A surface that mixes aromatic and aliphatic side chains with scattered charges poses a double problem: a binder must cover the greasy patches without leaving polar groups buried and unpartnered. Here that surface lies mainly on the strands of a DUF1579 family protein from an unclassified Piscinibacter, and the binder is a nanobody. All structures and binding changes below come from computation, not experiment.

Target sequence: MANASAPHPGPAHRRLDVFVGGWQMTGRQFETSFGPAAPVQARERYDWLPGGFFLVHRFDGKLGEQDMACIEVIGPDGAGGYFQHAFYNDGLAMHWRAQERDGRWTIEGDWPAQPQPVRVRCTVRFAAGNRSRHAVWERSSDGRDWQTFWDVTATRQDPRE

Starting nanobody: QVQLVESGGGLVQAGGSLRLSCAASGNILNLYIMGWYRQTPGSQRELVATIEIDRYSDAGNTNYVDSVKGRFTISGDNAKNTVYLQMSSLKPEDTAVYYCNLRMTSKFFGIEFNYWGQGTQVTVSS

Folding the sequences together gives this model.
Amino acid sequence: MANASAPHPGPAHRRLDVFVGGWQMTGRQFETSFGPAAPVQARERYDWLPGGFFLVHRFDGKLGEQDMACIEVIGPDGAGGYFQHAFYNDGLAMHWRAQERDGRWTIEGDWPAQPQPVRVRCTVRFAAGNRSRHAVWERSSDGRDWQTFWDVTATRQDPRE
Amino acid sequence: QVQLVESGGGLVQAGGSLRLSCAASGNILNLYIMGWYRQTPGSQRELVATIEIDRYSDAGNTNYVDSVKGRFTISGDNAKNTVYLQMSSLKPEDTAVYYCNLRMTSKFFGIEFNYWGQGTQVTVSS
């Protein structure tokens, strides 16, 4: 018997559908005070947790010779945006905030801790047909001067290959 | 979040020794720097000693302010996320509140995390 009164994911959850599936990522890490310039290559996968309320993202990549891995959980935050709770293979656990407007996604975090405050943002745009997306990651200590550290493009993997 | 708990301070006569401990708990990255700073009333905190810690390696670089070289030794116990400051040949000018510090940087995002303990008093009498 169908449970007609059970809650269902809504339009905010469905906006995340654009990410679902597998992706091959390529691009550049720029030289910064915290790391050298390097090529970026990665594989990603986004899958719905059964029920359709939370999207699970897995990332496995190389930044030059350095391995980076991440798992994150994404869902609506109840205030018109999205939370992203991420766990990295260096032990870092982070909470990112994301918003979507007209197909453009902005992901951000802000750490006002001493000795230097840090803000990080990522702007994501999808190409027509949603077969690729471009993401630019930037950081700033003052919110005025932003330094790009990743410029990457992810393209959908063809499952028949 | 990280918490730091200092212990081992107290009153000691000049020429004596004390051992400070700082235990760290919480979400600590693989690579971090722990250290000790000290402060007298009306002054800025000053560096005493630091140790670089890799949780999967025994090697760690240390650094000392000149005024304590040869008298103070910083060491770590990676299994307990604890650092020690062995203070020897203490002088009255070493009297201060000693603060434990932990710093770490996300290698992926350049985000610095900087934590301080509440401090432990060291008093060196003549």
């Amino acid at each position: 018997m169908a449970n007609a009164s059970a809650p269902h994911p809504g339009p905010a959850h469905r906006r995340l559908d654009v990410f679902v599936g597998g992706w091959q990522m390529t691009g550049r890490q720029f030289e910064t005070s915290f790391g050298p310039a390097a090529p970026v290559q990665a594989r990603e996968r986004y899958d719905w947790l059964p029920g359709g309320f939370f999207l699970v993202h897995r990332f496995d990549g190389k930044l030059g010779e350095q391995d980076m891995a991440c798992i994150e959980v994404i869902g609506p935050d109840g205030a018109g945006g999205y939370f992203q709770h991420a766990f990295y293979n260096d032990g870092l656990a982070m909470h990112w905030r994301a918003q979507e407007r007209d197909g453009r996604w902005t992901i951000e975090g802000d750490w006002p801790a001493q000795p230097q405050p840090v803000r990080v943002r990522c702007t994501v745009r999808f190409a027509a047909g949603n077969r690729s997306r471009h993401a630019v990651w930037e950081r700033s200590s003052d919110g005025r001067d932003w330094q790009t550290f990743w410029d990457v493009t992810a393209t959908r993997q063809d499952p028949r290959e | 979040q990280v918490q730091l708990v200092e212990s081992g301070g107290g009153l000691v006569q000049a020429g004596g020794s004390l051992r400070l401990s700082c235990a760290a708990s919480g979400n600590i990255l693989n690579l971090y720097i722990m250290g000790w700073y000290r402060q007298t009333p009306g002054s800025q905190r000053e560096l005493v000693a630091t140790i670089e810690i890799d949780r999967y390696s025994d090697a760690g670089n240390t650094n000392y302010v000149d005024s304590v070289k040869g008298r103070f030794t910083i060491s770590g116990d990676n299994a307990k996320n604890t650092v020690y400051l062995q203070m020897s040949s203490l002088k009255p000018e070493d009297t201060a509140v000693y603060y434990c510090n932990l710093r770490m940087t996300s290698k992926f995002f350049g985000i610095e995390f900087n934590y301080w303990g509440q401090g432990t008093q060291v008093t060196v009498s003549s």

Numbering runs sequentially along each chain, not by an antibody scheme, and residues belong to the binder unless labelled as the target's. At the start, CDR1 rests on target D90 to L92, while CDR3 reaches across target Y88, M94 and their neighbours. Each trial modifies the best design so far, called the parent.

Trial 1 combines L29→A in CDR1 with T105→I and S106→K in CDR3. L29 lies against target D90, G91 and L92, T105 has no lasting partner, and S106 grazes target D90 and L92. After these substitutions, predicted affinity is higher, and all three carry forward. A29 keeps target L92, I105 meets target F34, and K106 lies along target Y88, L92 and M94 while forming a salt bridge with target D90. Lysine's greasy stem and charged tip plausibly suit this patch, though no substitution is isolated here.

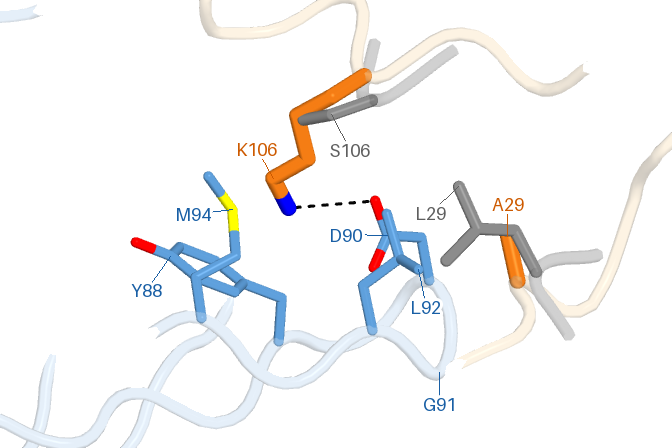
S106→K and L29→A beside target Y88, D90, L92 and M94, with old side chains gray, new ones orange and target residues blue. Throughout, dashed lines are the polar contacts of just the one model drawn; the discussion ignores those that don't recur across predictions.

Trial 2 makes K107→R, where the lysine only brushes target Q29. With arginine in place, the modelled binder holds the target about equally well, so the parent stays. R107 skims target Q29, L63 and Q66, suggesting that neither cation finds much to grip.

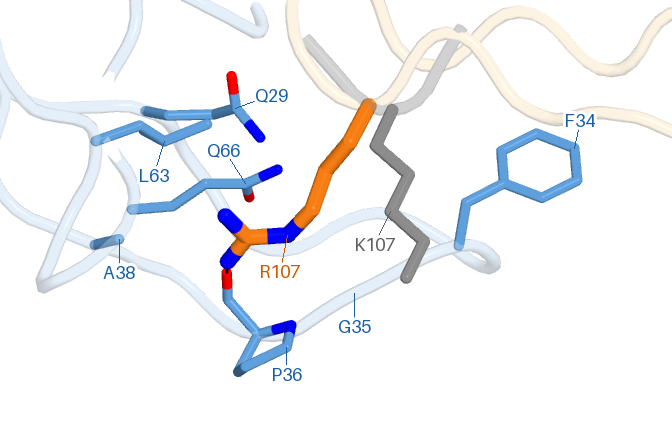
K107→R near target Q29, L63 and Q66.

Trial 3 makes the reversions A29→L and K106→S. A29 touches target L92, and K106 spans target Y88, D90, L92 and M94. These substitutions reduce predicted affinity and are dropped. L29 recovers its earlier contacts, while S106 offers just a hydrogen bond to target D90. The A29 and K106 pair therefore matters even with I105 present, probably through the lysine's packing and charge.

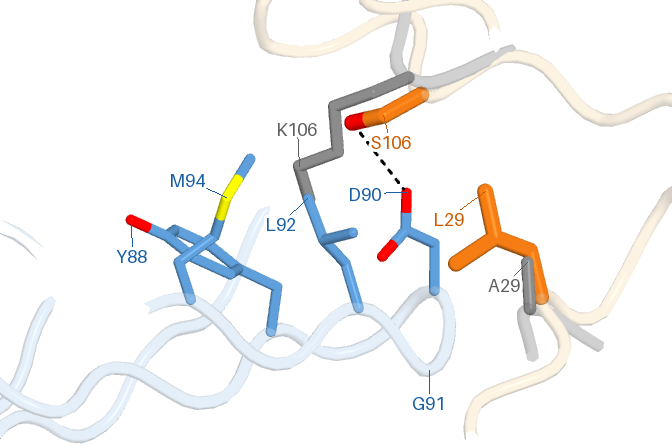
K106→S and A29→L beside target Y88, D90, L92 and M94.

Trial 4 pairs F108→I with F113→I in CDR3. F108 contacts target M68, and F113 contacts target M94 and W111. The computed interaction is essentially undisturbed, and the parent is retained. I108 adds target Y88 and a backbone hydrogen bond to target W150, while I113 sits on target W111 and P112. These gains may offset the contacts with target L92 that N27 and K106 lose.

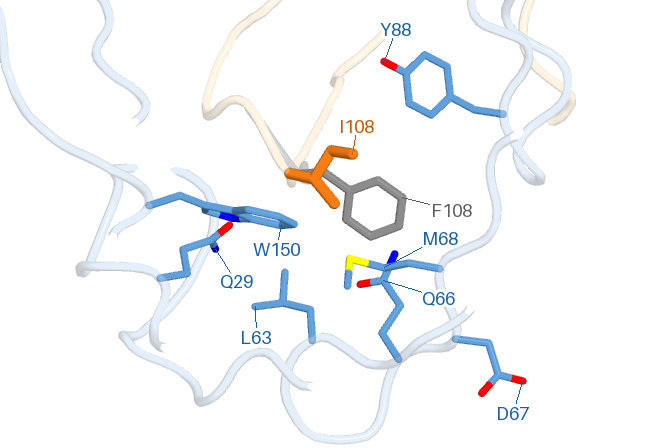
F108→I among target M68, Y88 and W150.

Trial 5 makes A29→G, removing the methyl group that rests on target L92. The binder ends up binding far worse in the prediction, so A29 stays. No reliable bound arrangement emerges, leaving no contacts to interpret. Glycine may both give up packing and make CDR1 too flexible.

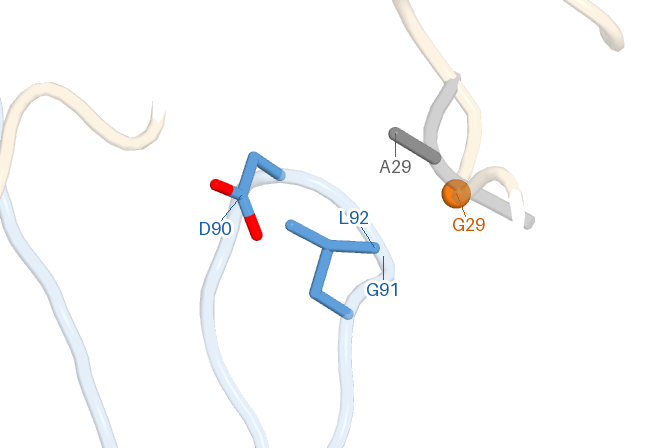
A29→G beside target D90, G91 and L92.

Trial 6 combines I105→Q and F113→V. I105 leans on target F34, and F113 on target M94 and W111. The call for this pair is that predicted binding is sharply down, and neither is kept. The binder shifts on the target, Q105 finds no stable partner, V113 scarcely reaches target W111, and N27 loses its hydrogen bond to the backbone of target A93. Weakening two hydrophobic supports together may unseat the loop.

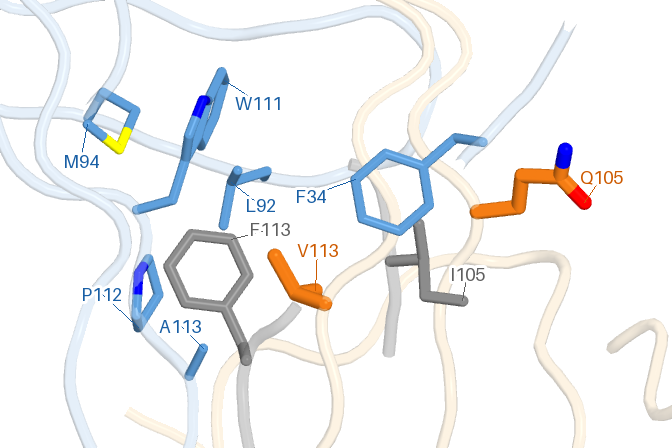
F113→V and I105→Q with target F34, M94 and W111.

Trial 7 makes N114→L at a CDR3 residue that touches target Q114. After this substitution, computed affinity is much lower, and the parent stands. The binder can no longer be placed with confidence, so contacts do not explain the result. Asparagine may suit its polar neighbour or support the loop's shape in a way leucine cannot.

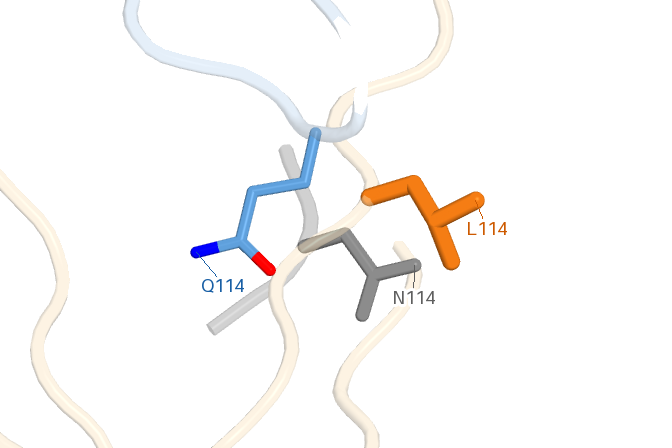
N114→L next to target Q114.

Trial 8 joins F109→T with F113→Y. F109 nestles among target Y88, M94, W96, W137 and F149, its backbone hydrogen-bonded to target R139, while F113 covers target M94 and W111. With both in place, the binder is expected to bind far worse, and they are discarded. No dependable complex is obtained. A small, polar, branched threonine may fit the aromatic pocket poorly, but the tyrosine's hydroxyl could also be responsible.

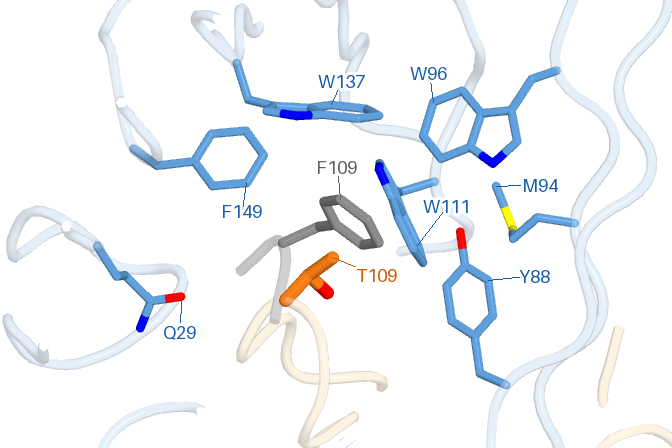
F109→T among target Y88, M94, W96, W137 and F149.

Trial 9 brings together A29→H, N30→R and F109→A. A29 touches target L92, N30 pairs backbone to backbone with target D90, and F109 fills the aromatic pocket. The set is roughly neutral for predicted affinity and is not adopted. H29 hydrogen-bonds to target D90, and R30 preserves the backbone pairing. A109 retains only target F149 and the bond to target R139, but F108 now reaches target W137 and F149. That neighbouring ring, perhaps with the histidine, may compensate for the missing one.

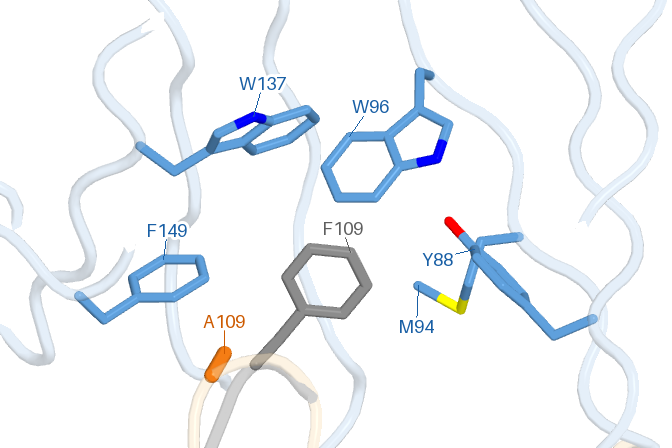
F109→A among target Y88, M94, W96, W137 and F149.

Trial 10 makes G110→P, where glycine's backbone hydrogen-bonds to target R139. The modelled interaction is about as strong as before, so glycine remains. Proline keeps the bond and adds contacts with target T32, F34 and F149. The loop apparently tolerates the ring, but the contacts do not show why extra packing brings no benefit.

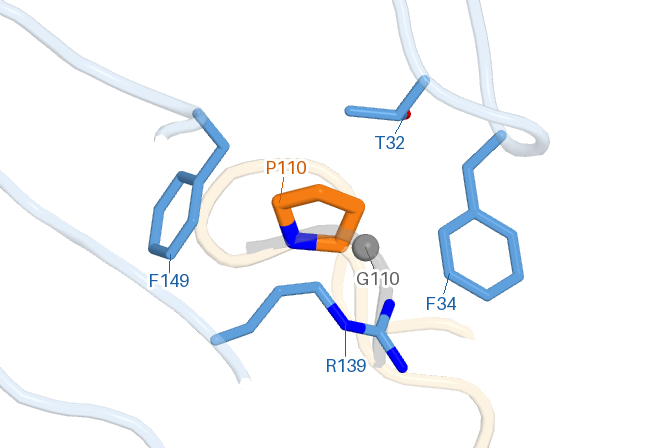
G110→P with target T32, F34, R139 and F149.

Trial 11 makes F108→Q, replacing the ring that lies on target M68. The binder ends up with better predicted binding, and this becomes the parent. Q108 settles against target W150, although I105 leaves target F34 and N27 leaves target L92. A flexible polar side chain may suit the pocket's rim better than a bulky ring, though contacts alone do not establish this.

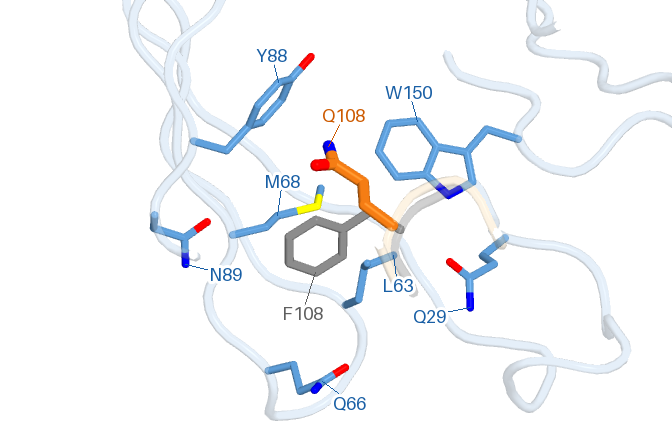
F108→Q near target M68, Y88 and W150.

Trial 12 combines Q108→V, G110→S and I111→F. Q108 contacts target W150, G110 bonds to target R139, and I111 touches target W111 and V118. Here the computed call is that binding is down, and the parent is unchanged. Yet contacts spread: V108 adds target L63 and M68, S110 hydrogen-bonds to target Q29 and T32, and F111 adds target V120, R139 and F149. Meanwhile F109 loses its backbone bond to target R139, so crowding may distort the loop.

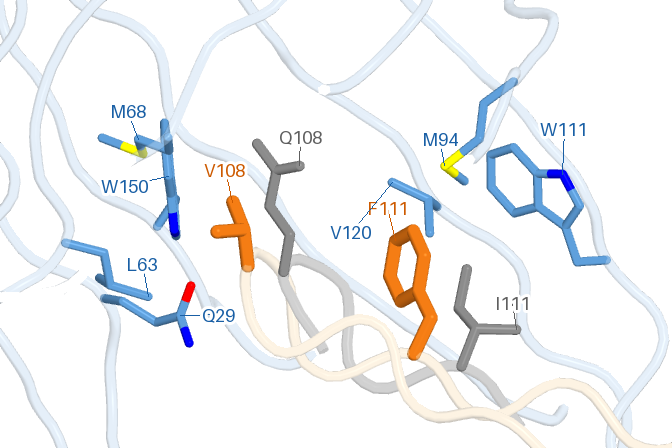
I111→F and Q108→V with target L63, M68, W111, V120 and W150.

Trial 13 pairs I28→L in CDR1 with M104→Q in CDR3. I28 only grazes target G91 and L92, while M104 rests on target L92. After these substitutions, predicted affinity is higher, and both enter the parent. L28 remains peripheral, and Q104 makes only faint contact with target L92. The interface does not explain the gain, which might reflect loop shape or a better-solvated edge.

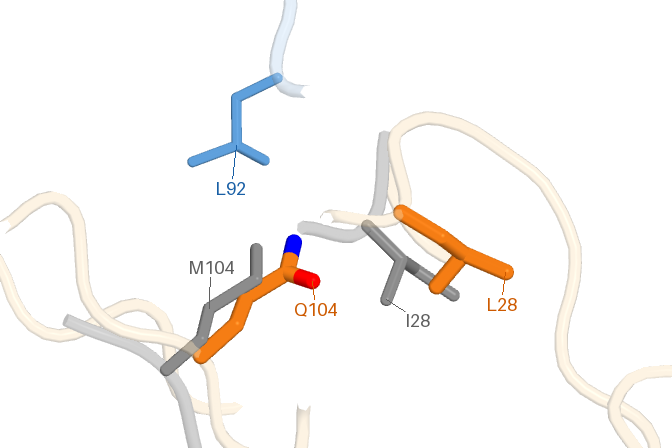
I28→L and M104→Q near target L92.

Trial 14 makes F113→V alone, where the ring now lies on target W111. With valine in place, the binder is predicted to bind worse, so F113 stays. V113 reaches target W111 and A113, but the binder shifts and K106 leaves target M94. Since both valine variants move and the isoleucine variant is tolerated, this position probably needs enough nonpolar bulk.

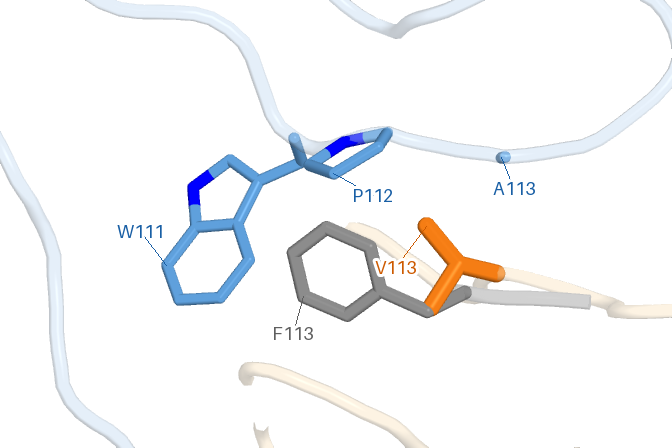
F113→V near target W111, P112 and A113, with the old binder superimposed on the new pose.

Trial 15 combines N30→S, K106→M and F109→W. N30 pairs with the backbone of target D90, K106 forms the salt bridge to its side chain, and F109 occupies the aromatic pocket. These substitutions greatly reduce predicted affinity and are rejected. S30 keeps the backbone pairing, M106 loses the salt bridge and target Y88, and W109 loses target W137 and the bond to target R139. The missing charge and oversized ring are both plausible causes that this trial cannot separate.

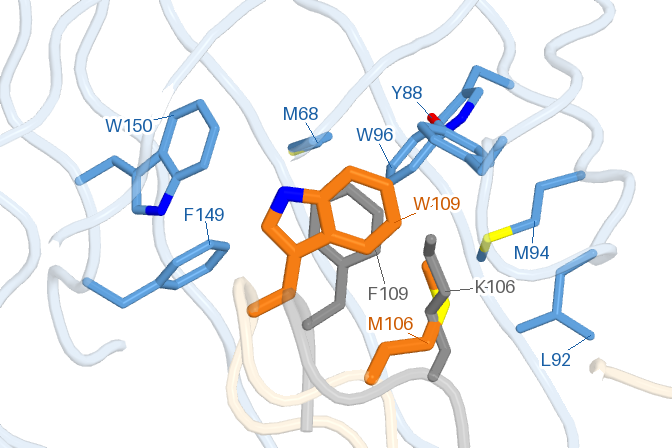
F109→W and K106→M among target Y88, L92, M94, W96 and F149.

The best design is the parent from trial 13, carrying I28→L, L29→A, M104→Q, T105→I, S106→K and F108→Q. It is predicted to bind far better than the start, with a confidently modelled interface.

Final sequence: QVQLVESGGGLVQAGGSLRLSCAASGNLANLYIMGWYRQTPGSQRELVATIEIDRYSDAGNTNYVDSVKGRFTISGDNAKNTVYLQMSSLKPEDTAVYYCNLRQIKKQFGIEFNYWGQGTQVTVSS

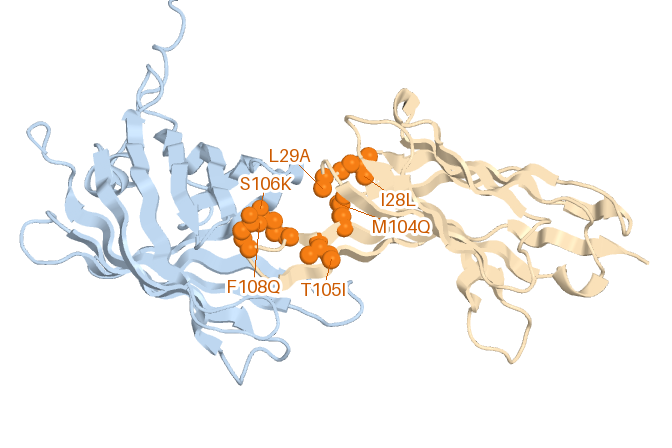
The final complex, with the target pale blue, the binder pale orange and side chains that differ from the start as orange spheres.

The predictions favor a CDR3 that carries most of the interface: lysine at 106 to cross hydrophobic surface and pair with target D90, glutamine at 108 beside target W150, phenylalanine at 109 in the aromatic pocket, and hydrophobic I111 and F113 against target W111. Backbone hydrogen bonds link 109 and 110 to target R139. In CDR1, they favor alanine at 29 on target L92, flanked by hydrogen bonds from N27 to target A93 and from N30 to target D90. L28 and Q104 help as a pair, for unclear reasons.

They disfavor glycine at 29, valine at 113 and leucine at 114, each tested alone. Less certainly, they disfavor removing the charge at 106 or placing threonine or tryptophan at 109. Extra contacts alone do not promise better predicted binding, especially when they cost a backbone hydrogen bond.